Mutations in a nanobody against a Sphingobium DUF3168 protein

The target is a DUF3168 domain-containing protein from Sphingobium: MSAEVTVRAAAIAALREDTVLMDGLNGLFDGQPVRASVPYAVVGECLASDWGGKGLDGRELRLSISLHDAGETPGRLAMLLGRIEPVVQAADGGEGWRIVGVRLIRSRLVKARDRDGWQAVVDYRLRVVREG

The starting nanobody, numbered sequentially along its chain, is: QVQLVETGGGLVQPGGSLRLSCTASGFTLRDNFNNWVRQAPGKGLEWLSSIVPNTDFKLYADSVKGRFTISRDNAKNTLYLQMNSLQPDDTAVYFCAKAKVTKESVGYDYWGQGTQVTVSS

Predicted structure:
């Protein structure tokens, strides 16, 4: 099974198992939902490239997660981001893959022009090796 | 009684730096969601930065990311905004504000009086 499919699924499972996070969200979605009430999270694309060298069967993954909220300040969104980070940092790779590194490489906050909407997007770089 | 007092504003030339301070009393900054917000002449409020309770996790508006840094000194119950590479567009009254986060709403409940920052030749 490809690293990006397996590791992405493992990340979703890990996030859904975190009760503090899930109590704070109205939903955590595998891909963009048709309809959702804020605050909610979306696990987005997971893109892969080869990583390592000869003798190391590894991949570099870029996993995107977005958070969506509303209000005068992105306070609740920031709080939820702070909870997501340790979960992703501790994620396991799922069947057949071992995560050997996790790094937040990008974060971006976007405000809707016409309302109190807030969206944050975080990109994690995961380096994984085939287990077995 | 909840109080927020901003200091450190002033007149600065373009490209200059300022450090704003916000001292809180009547509540603990560490346990609350705290923000820097500004209001330029004739404009509405603009959120700039937030720091998450009990952590060092921080958010910045795109307009200030890379130039401004929020920090908190829990021992002094003081919030800071380090502002670098200031430009005339940064001219505004700067406020620190405490947010109240409930299941029903997310908004500001207490404000400082503000401190004026003027960036001009």
């Amino acid at each position: 099974m490809s690293a990006e499919v397996t590791v992405r699924a493992a990340a979703i499972a890990a996030l859904r198992e975190d009760t503090v996070l899930m109590d704070g969200l109205n939903g955590l979605f595998d891909g963009q939902p048709v309809r959702a009430s804020v605050p909610y999270a979306v696990v987005g694309e997971c893109l892969a490239s080869d990583w390592g060298g000869k003798g190391l069967d590894g991949r570099e993954l870029r996993l995107s997660i977005s958070l969506h909220d509303a209000g005068e300040t992105p306070g609740r969104l920031a709080m939820l981001l702070g909870r997501i980070e340790p979960v992703v940092q501790a994620a396991d790779g799922g069947e057949g893959w071992r995560i050997v590194g996790v790094r937040l490489i990008r974060s971006r906050l976007v405000k809707a022009r016409d309302r109190d909407g807030w969206q944050a997007v975080v990109d994690y770089r995961l380096r994984v090796v085939r287990e077995g | 009684q909840v109080q927020l007092v901003e200091t450190g504003g002033g007149l600065v030339q373009p490209g200059g730096s300022l450090r704003l301070s916000c001292t809180a009393s009547g509540f603990t900054l560490r346990d609350n969601f705290n923000n820097w917000v500004r209001q330029a002449p004739g404009k509405g409020l603009e959120w700039l930065s937030s720091i998450v309770p009990n952590t060092d996790f921080k958010l910045y508006a795109d307009s200030v990311k890379g130039r401004f840094t929020i920090s908190r000194d829990n021992a002094k119950n003081t919030l800071y905004l380090q502002m670098n590479s200031l430009q005339p567009d940064d001219t505004a009254v700067y406020f620190c504000a405490k947010a109240k986060v409930t299941k029903e709403s997310v908004g500001y409940d207490y404000w400082g009086q503000g401190t004026q920052v003027t960036v001009s030749s």

All structures and binding changes here come from a computational model, and none has been measured.

The first round makes Gly107Lys in the nanobody's CDR3, where the glycine only grazes the target's Glu72 and Thr73. In the modelled complex, the variant binds more favorably than the starting design. The lysine packs against Glu72, probably adding both contact surface and a complementary charge. This variant becomes the template, the design on which further mutations are made.

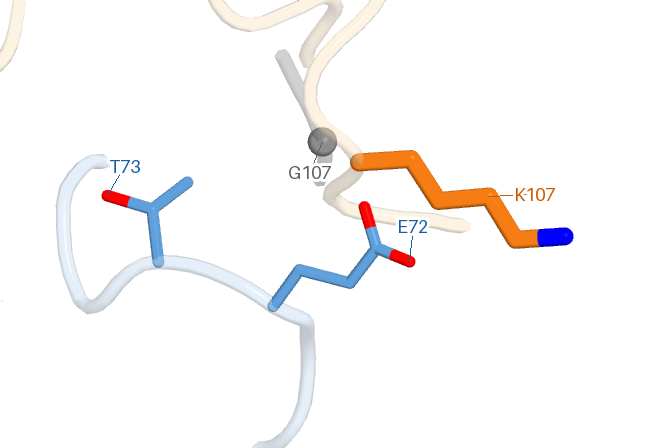
Gly107Lys beside target Glu72 and Thr73, with the old residue in gray, the new side chain in orange and target residues in blue. In every panel, a dashed line is a polar contact in that particular model; the discussion ignores those that don't recur across predictions.

Next is Lys103Glu, at a CDR3 residue whose backbone hydrogen-bonds to the target's Arg76. The mutation is predicted to be very harmful to binding and is dropped. The variant has no reliable pose to inspect, but an acid here may be repelled by the target's nearby Asp23, or may shift the loop that meets Arg76.

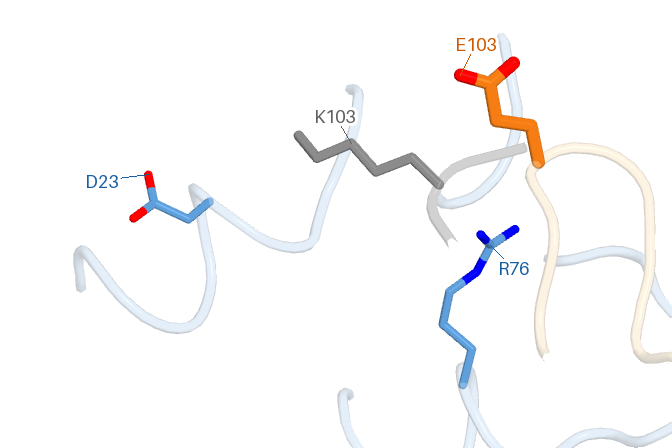
Lys103Glu laid onto the template's pose, with target Asp23 and Arg76.

Asn35Leu replaces a CDR1 asparagine that hydrogen-bonds to the target's Thr73. This binder is expected to hold the target far more loosely, so the asparagine stays. The variant's placement is uncertain. Leucine is similar in size but has no polar group, making loss of the hydrogen bond the likely cost.

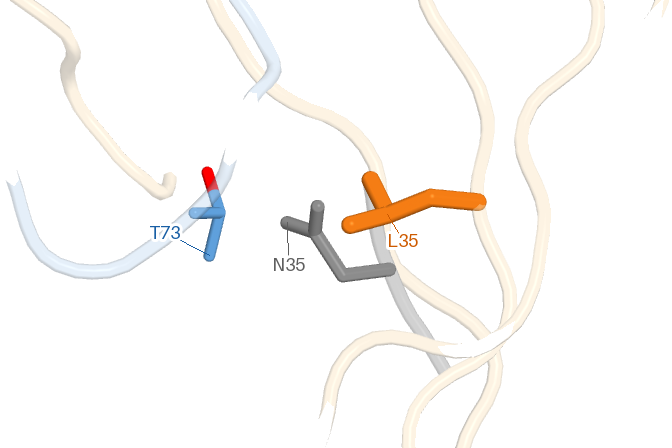
Asn35Leu beside target Thr73.

Lys58Thr alters a CDR2 residue that makes no lasting contact with the target. Predicted binding is essentially unaffected, and the template keeps its lysine. Threonine does not engage the target either, which is presumably why losing the charge matters so little.

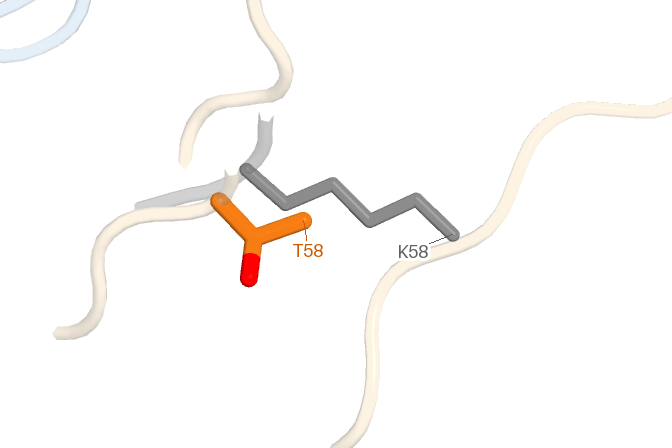
Lys58Thr, with no target residue near enough to draw.

In CDR1, Phe33Tyr adds a hydroxyl to a ring lying against Gly75 and Met79 of the target's helix. Introducing it is expected to leave binding about where it is, and the template is unchanged. Tyrosine rests on the same residues, suggesting that the ring does the work and the hydroxyl is simply tolerated.

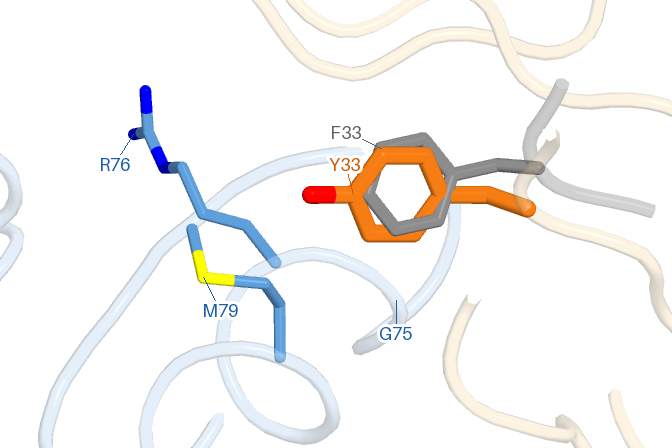
Phe33Tyr with target Gly75, Arg76 and Met79.

Lys107Thr returns to the CDR3 lysine that packs against the target's Glu72. Following this mutation, the nanobody is predicted to bind much less tightly, so lysine is retained. No dependable pose emerges. Threonine lacks lysine's reach and charge, but so does the original glycine, which does dock, so its branching close to the backbone may also strain the loop.

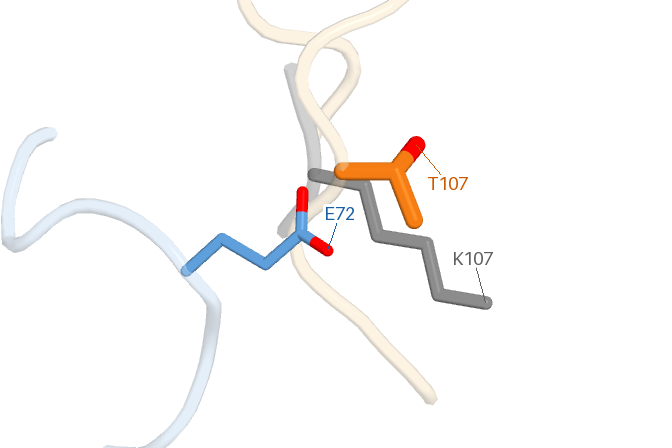
Lys107Thr superimposed on the template's pose, beside target Glu72.

Ala99Phe puts a large ring in CDR3, where alanine just brushes the target's Thr73. The modelled variant binds less favorably than the template and is set aside. The ring does pack against Thr73, and the binder's Lys103 gains a contact with target Gly24. However, the binder's Asn35 loses its hydrogen bond to Thr73, while its Val52 and Phe57 come away from target Met79 and Gly82, respectively. The added bulk seems to lever the nanobody out of its seat.

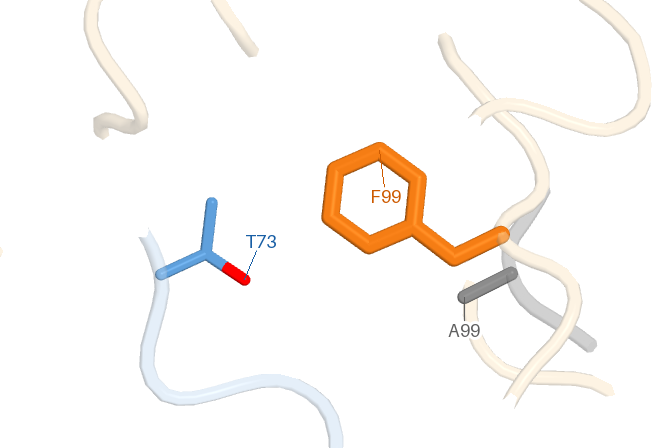
Ala99Phe beside target Thr73, with the template laid onto the variant's pose.

The next round makes Ser50Asp in CDR2, where serine has only glancing contact with the target's Thr73 and Pro74. The mutation is computed to benefit binding and joins the template. Aspartate hydrogen-bonds to the backbone of target Gly75, at the start of the helix. A helix's first turn has free backbone NH groups and a partial positive charge, so the carboxylate probably acts as a cap.

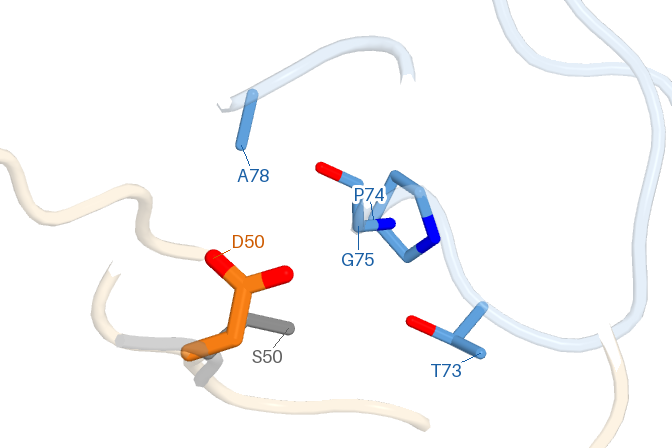
Ser50Asp with target Thr73, Pro74, Gly75 and Ala78.

Leu59Asn changes a CDR2 leucine that sits against the target's Pro74, Ala78 and Leu109. The prediction is for a far looser complex, and leucine stays. The new contacts cannot be assigned with confidence, but this patch is nonpolar, and an amide buried there would probably give up water without finding a good hydrogen-bond partner.

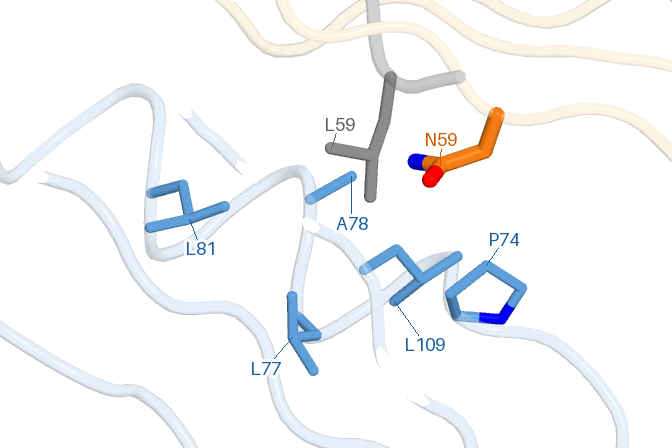
Leu59Asn with target Pro74, Leu77, Ala78, Leu81 and Leu109.

Back in CDR3, Thr102Gln lengthens a residue whose backbone hydrogen-bonds to the target's Arg76. Predicted binding suffers badly, and the mutation is discarded. The model finds no convincing pose. Glutamine offers the same backbone atoms, so threonine may matter for holding them in the required conformation.

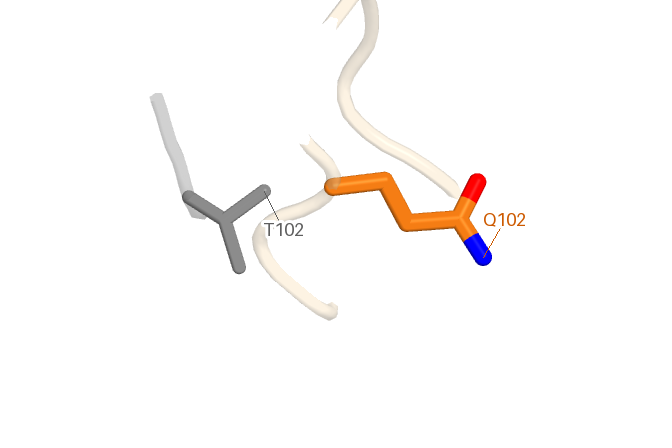
Thr102Gln laid onto the template's pose, with no target residue close enough to show.

Ala99Ser adds a hydroxyl to the CDR3 alanine that lightly touches the target's Thr73. Introducing it is expected to lower binding sharply, so alanine remains. Without a trustworthy pose, the contacts offer no explanation. Taken with Ala99Phe, the result suggests a snug, nonpolar site that accepts neither bulk nor polarity.

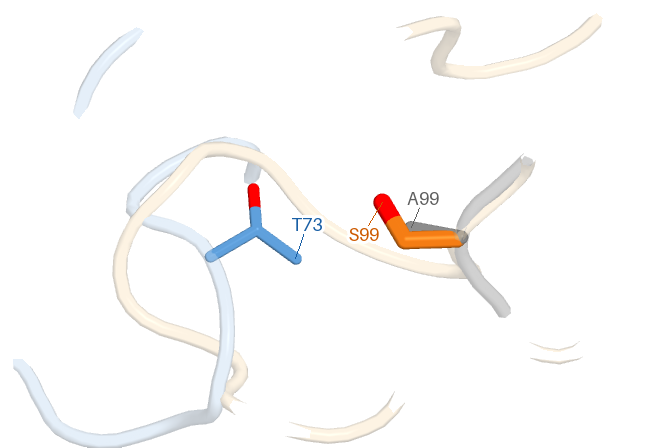
Ala99Ser superimposed on the template's pose, beside target Thr73.

Asn34Met changes a CDR1 residue with no persistent contact of its own, between the binder's Phe33 and Asn35. With this mutation the nanobody is predicted to bind more tightly, and the variant becomes the template. Methionine makes no regular contact with the target either, so the contacts do not explain the gain. This position usually faces a nanobody's core, where a hydrophobic side chain could steady its neighbors.

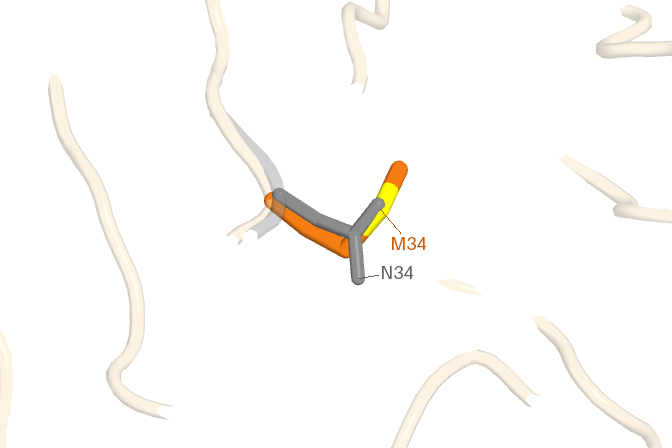
Asn34Met, with no target residue within drawing distance.

Val106Leu enlarges a CDR3 valine that packs against the target's Thr73 and Arg76 and shares a backbone-to-backbone hydrogen bond with its Glu72. In the computed complex, the variant binds far less favorably than the template, and it is not kept. Its position on the target is unresolved. Leucine may be too long to fit while the two backbones stay paired, or may support the loop's shape less well.

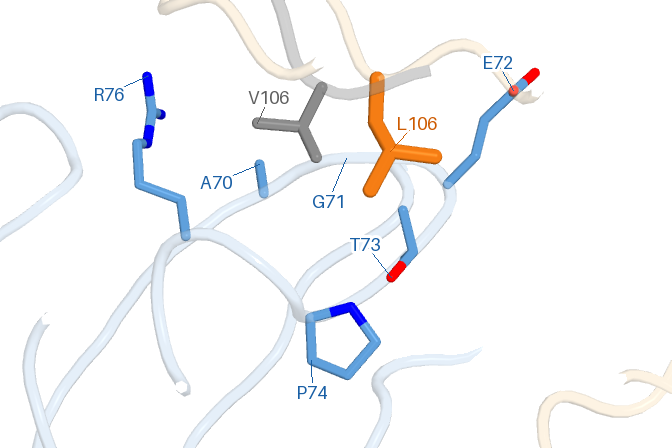
Val106Leu laid onto the template's pose, with target Ala70, Gly71, Glu72, Thr73, Pro74 and Arg76.

Val52Ile adds a carbon to a CDR2 valine resting on the target's Ala78 and Met79. It is predicted to harm binding, so valine stays. Isoleucine touches the same residues, leaving no obvious cause, though it may crowd a space that valine already fills.

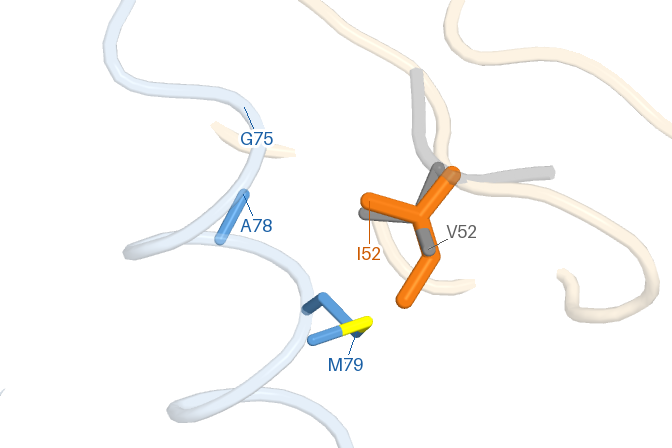
Val52Ile with target Gly75, Ala78 and Met79.

Asn35Leu now comes up on the template carrying Met34 and Asp50, where the CDR1 asparagine still hydrogen-bonds to the target's Thr73. The binder is again expected to hold the target far more loosely, and the template stands. There is no reliable pose, but the same result in both backgrounds supports a need for that polar contact.

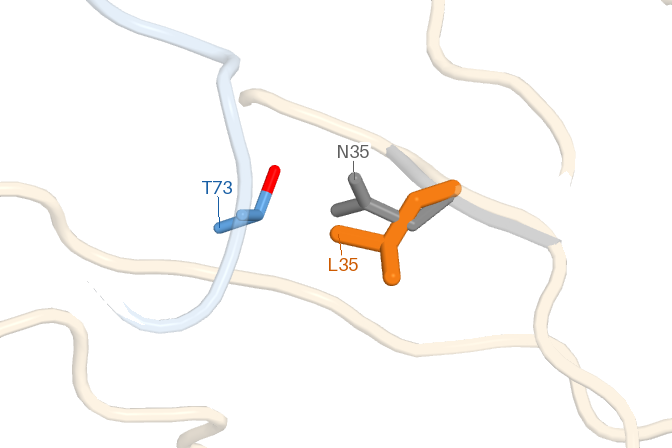
Asn35Leu superimposed on the template's pose, beside target Thr73.

The best design of the series combines Asn34Met, Ser50Asp and Gly107Lys. Its predicted binding is far better than that of the starting nanobody, with moderate confidence in the modelled interface.

Its sequence is: QVQLVETGGGLVQPGGSLRLSCTASGFTLRDNFMNWVRQAPGKGLEWLSDIVPNTDFKLYADSVKGRFTISRDNAKNTLYLQMNSLQPDDTAVYFCAKAKVTKESVKYDYWGQGTQVTVSS

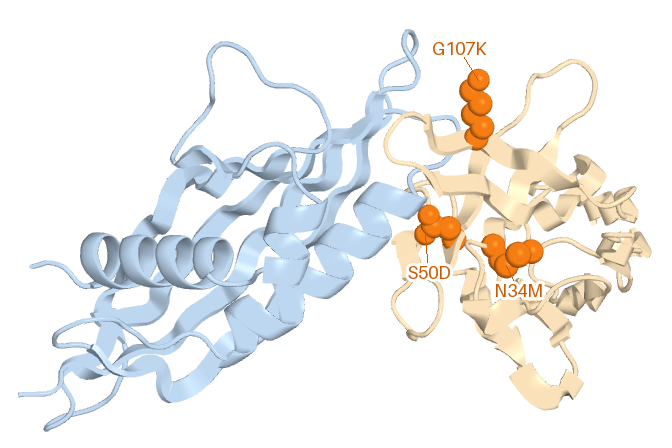
The whole final complex, with the target in pale blue, the binder in pale orange and the side chains from Asn34Met, Ser50Asp and Gly107Lys as orange spheres.

Against this target, the predictions favor well-placed polar groups where the loop containing Glu72 and Thr73 runs into the helix. On the binder, that means Lys107 against Glu72, Asn35 bonded to Thr73, and Asp50 meeting the backbone of target Gly75. The CDR3 backbone adds hydrogen bonds, from Thr102 and Lys103 to target Arg76 and from Val106 and Tyr108 to target Glu72.

Over the target's Pro74, the helix face and Leu109, the predictions favor closely fitted nonpolar side chains on the binder: an aromatic ring at 33, valine at 52 and leucine at 59. The binder's Trp47 and Phe57 extend this packing, and its Lys65 hydrogen-bonds to target Ser107, although these positions, like Tyr108, are untested. Among binder residues that do not contact the target, methionine is preferred to asparagine at 34, while 58 takes lysine or threonine.

The predictions argue against removing the binder's hydrogen-bonding group at 35, making 59 polar, enlarging 52, or adding bulk or a hydroxyl at 99. They also disfavor glutamine at 102, glutamate at 103, leucine at 106 and threonine at 107. Even where CDR3 hydrogen-bonds through its backbone, its side chains do not appear free to vary.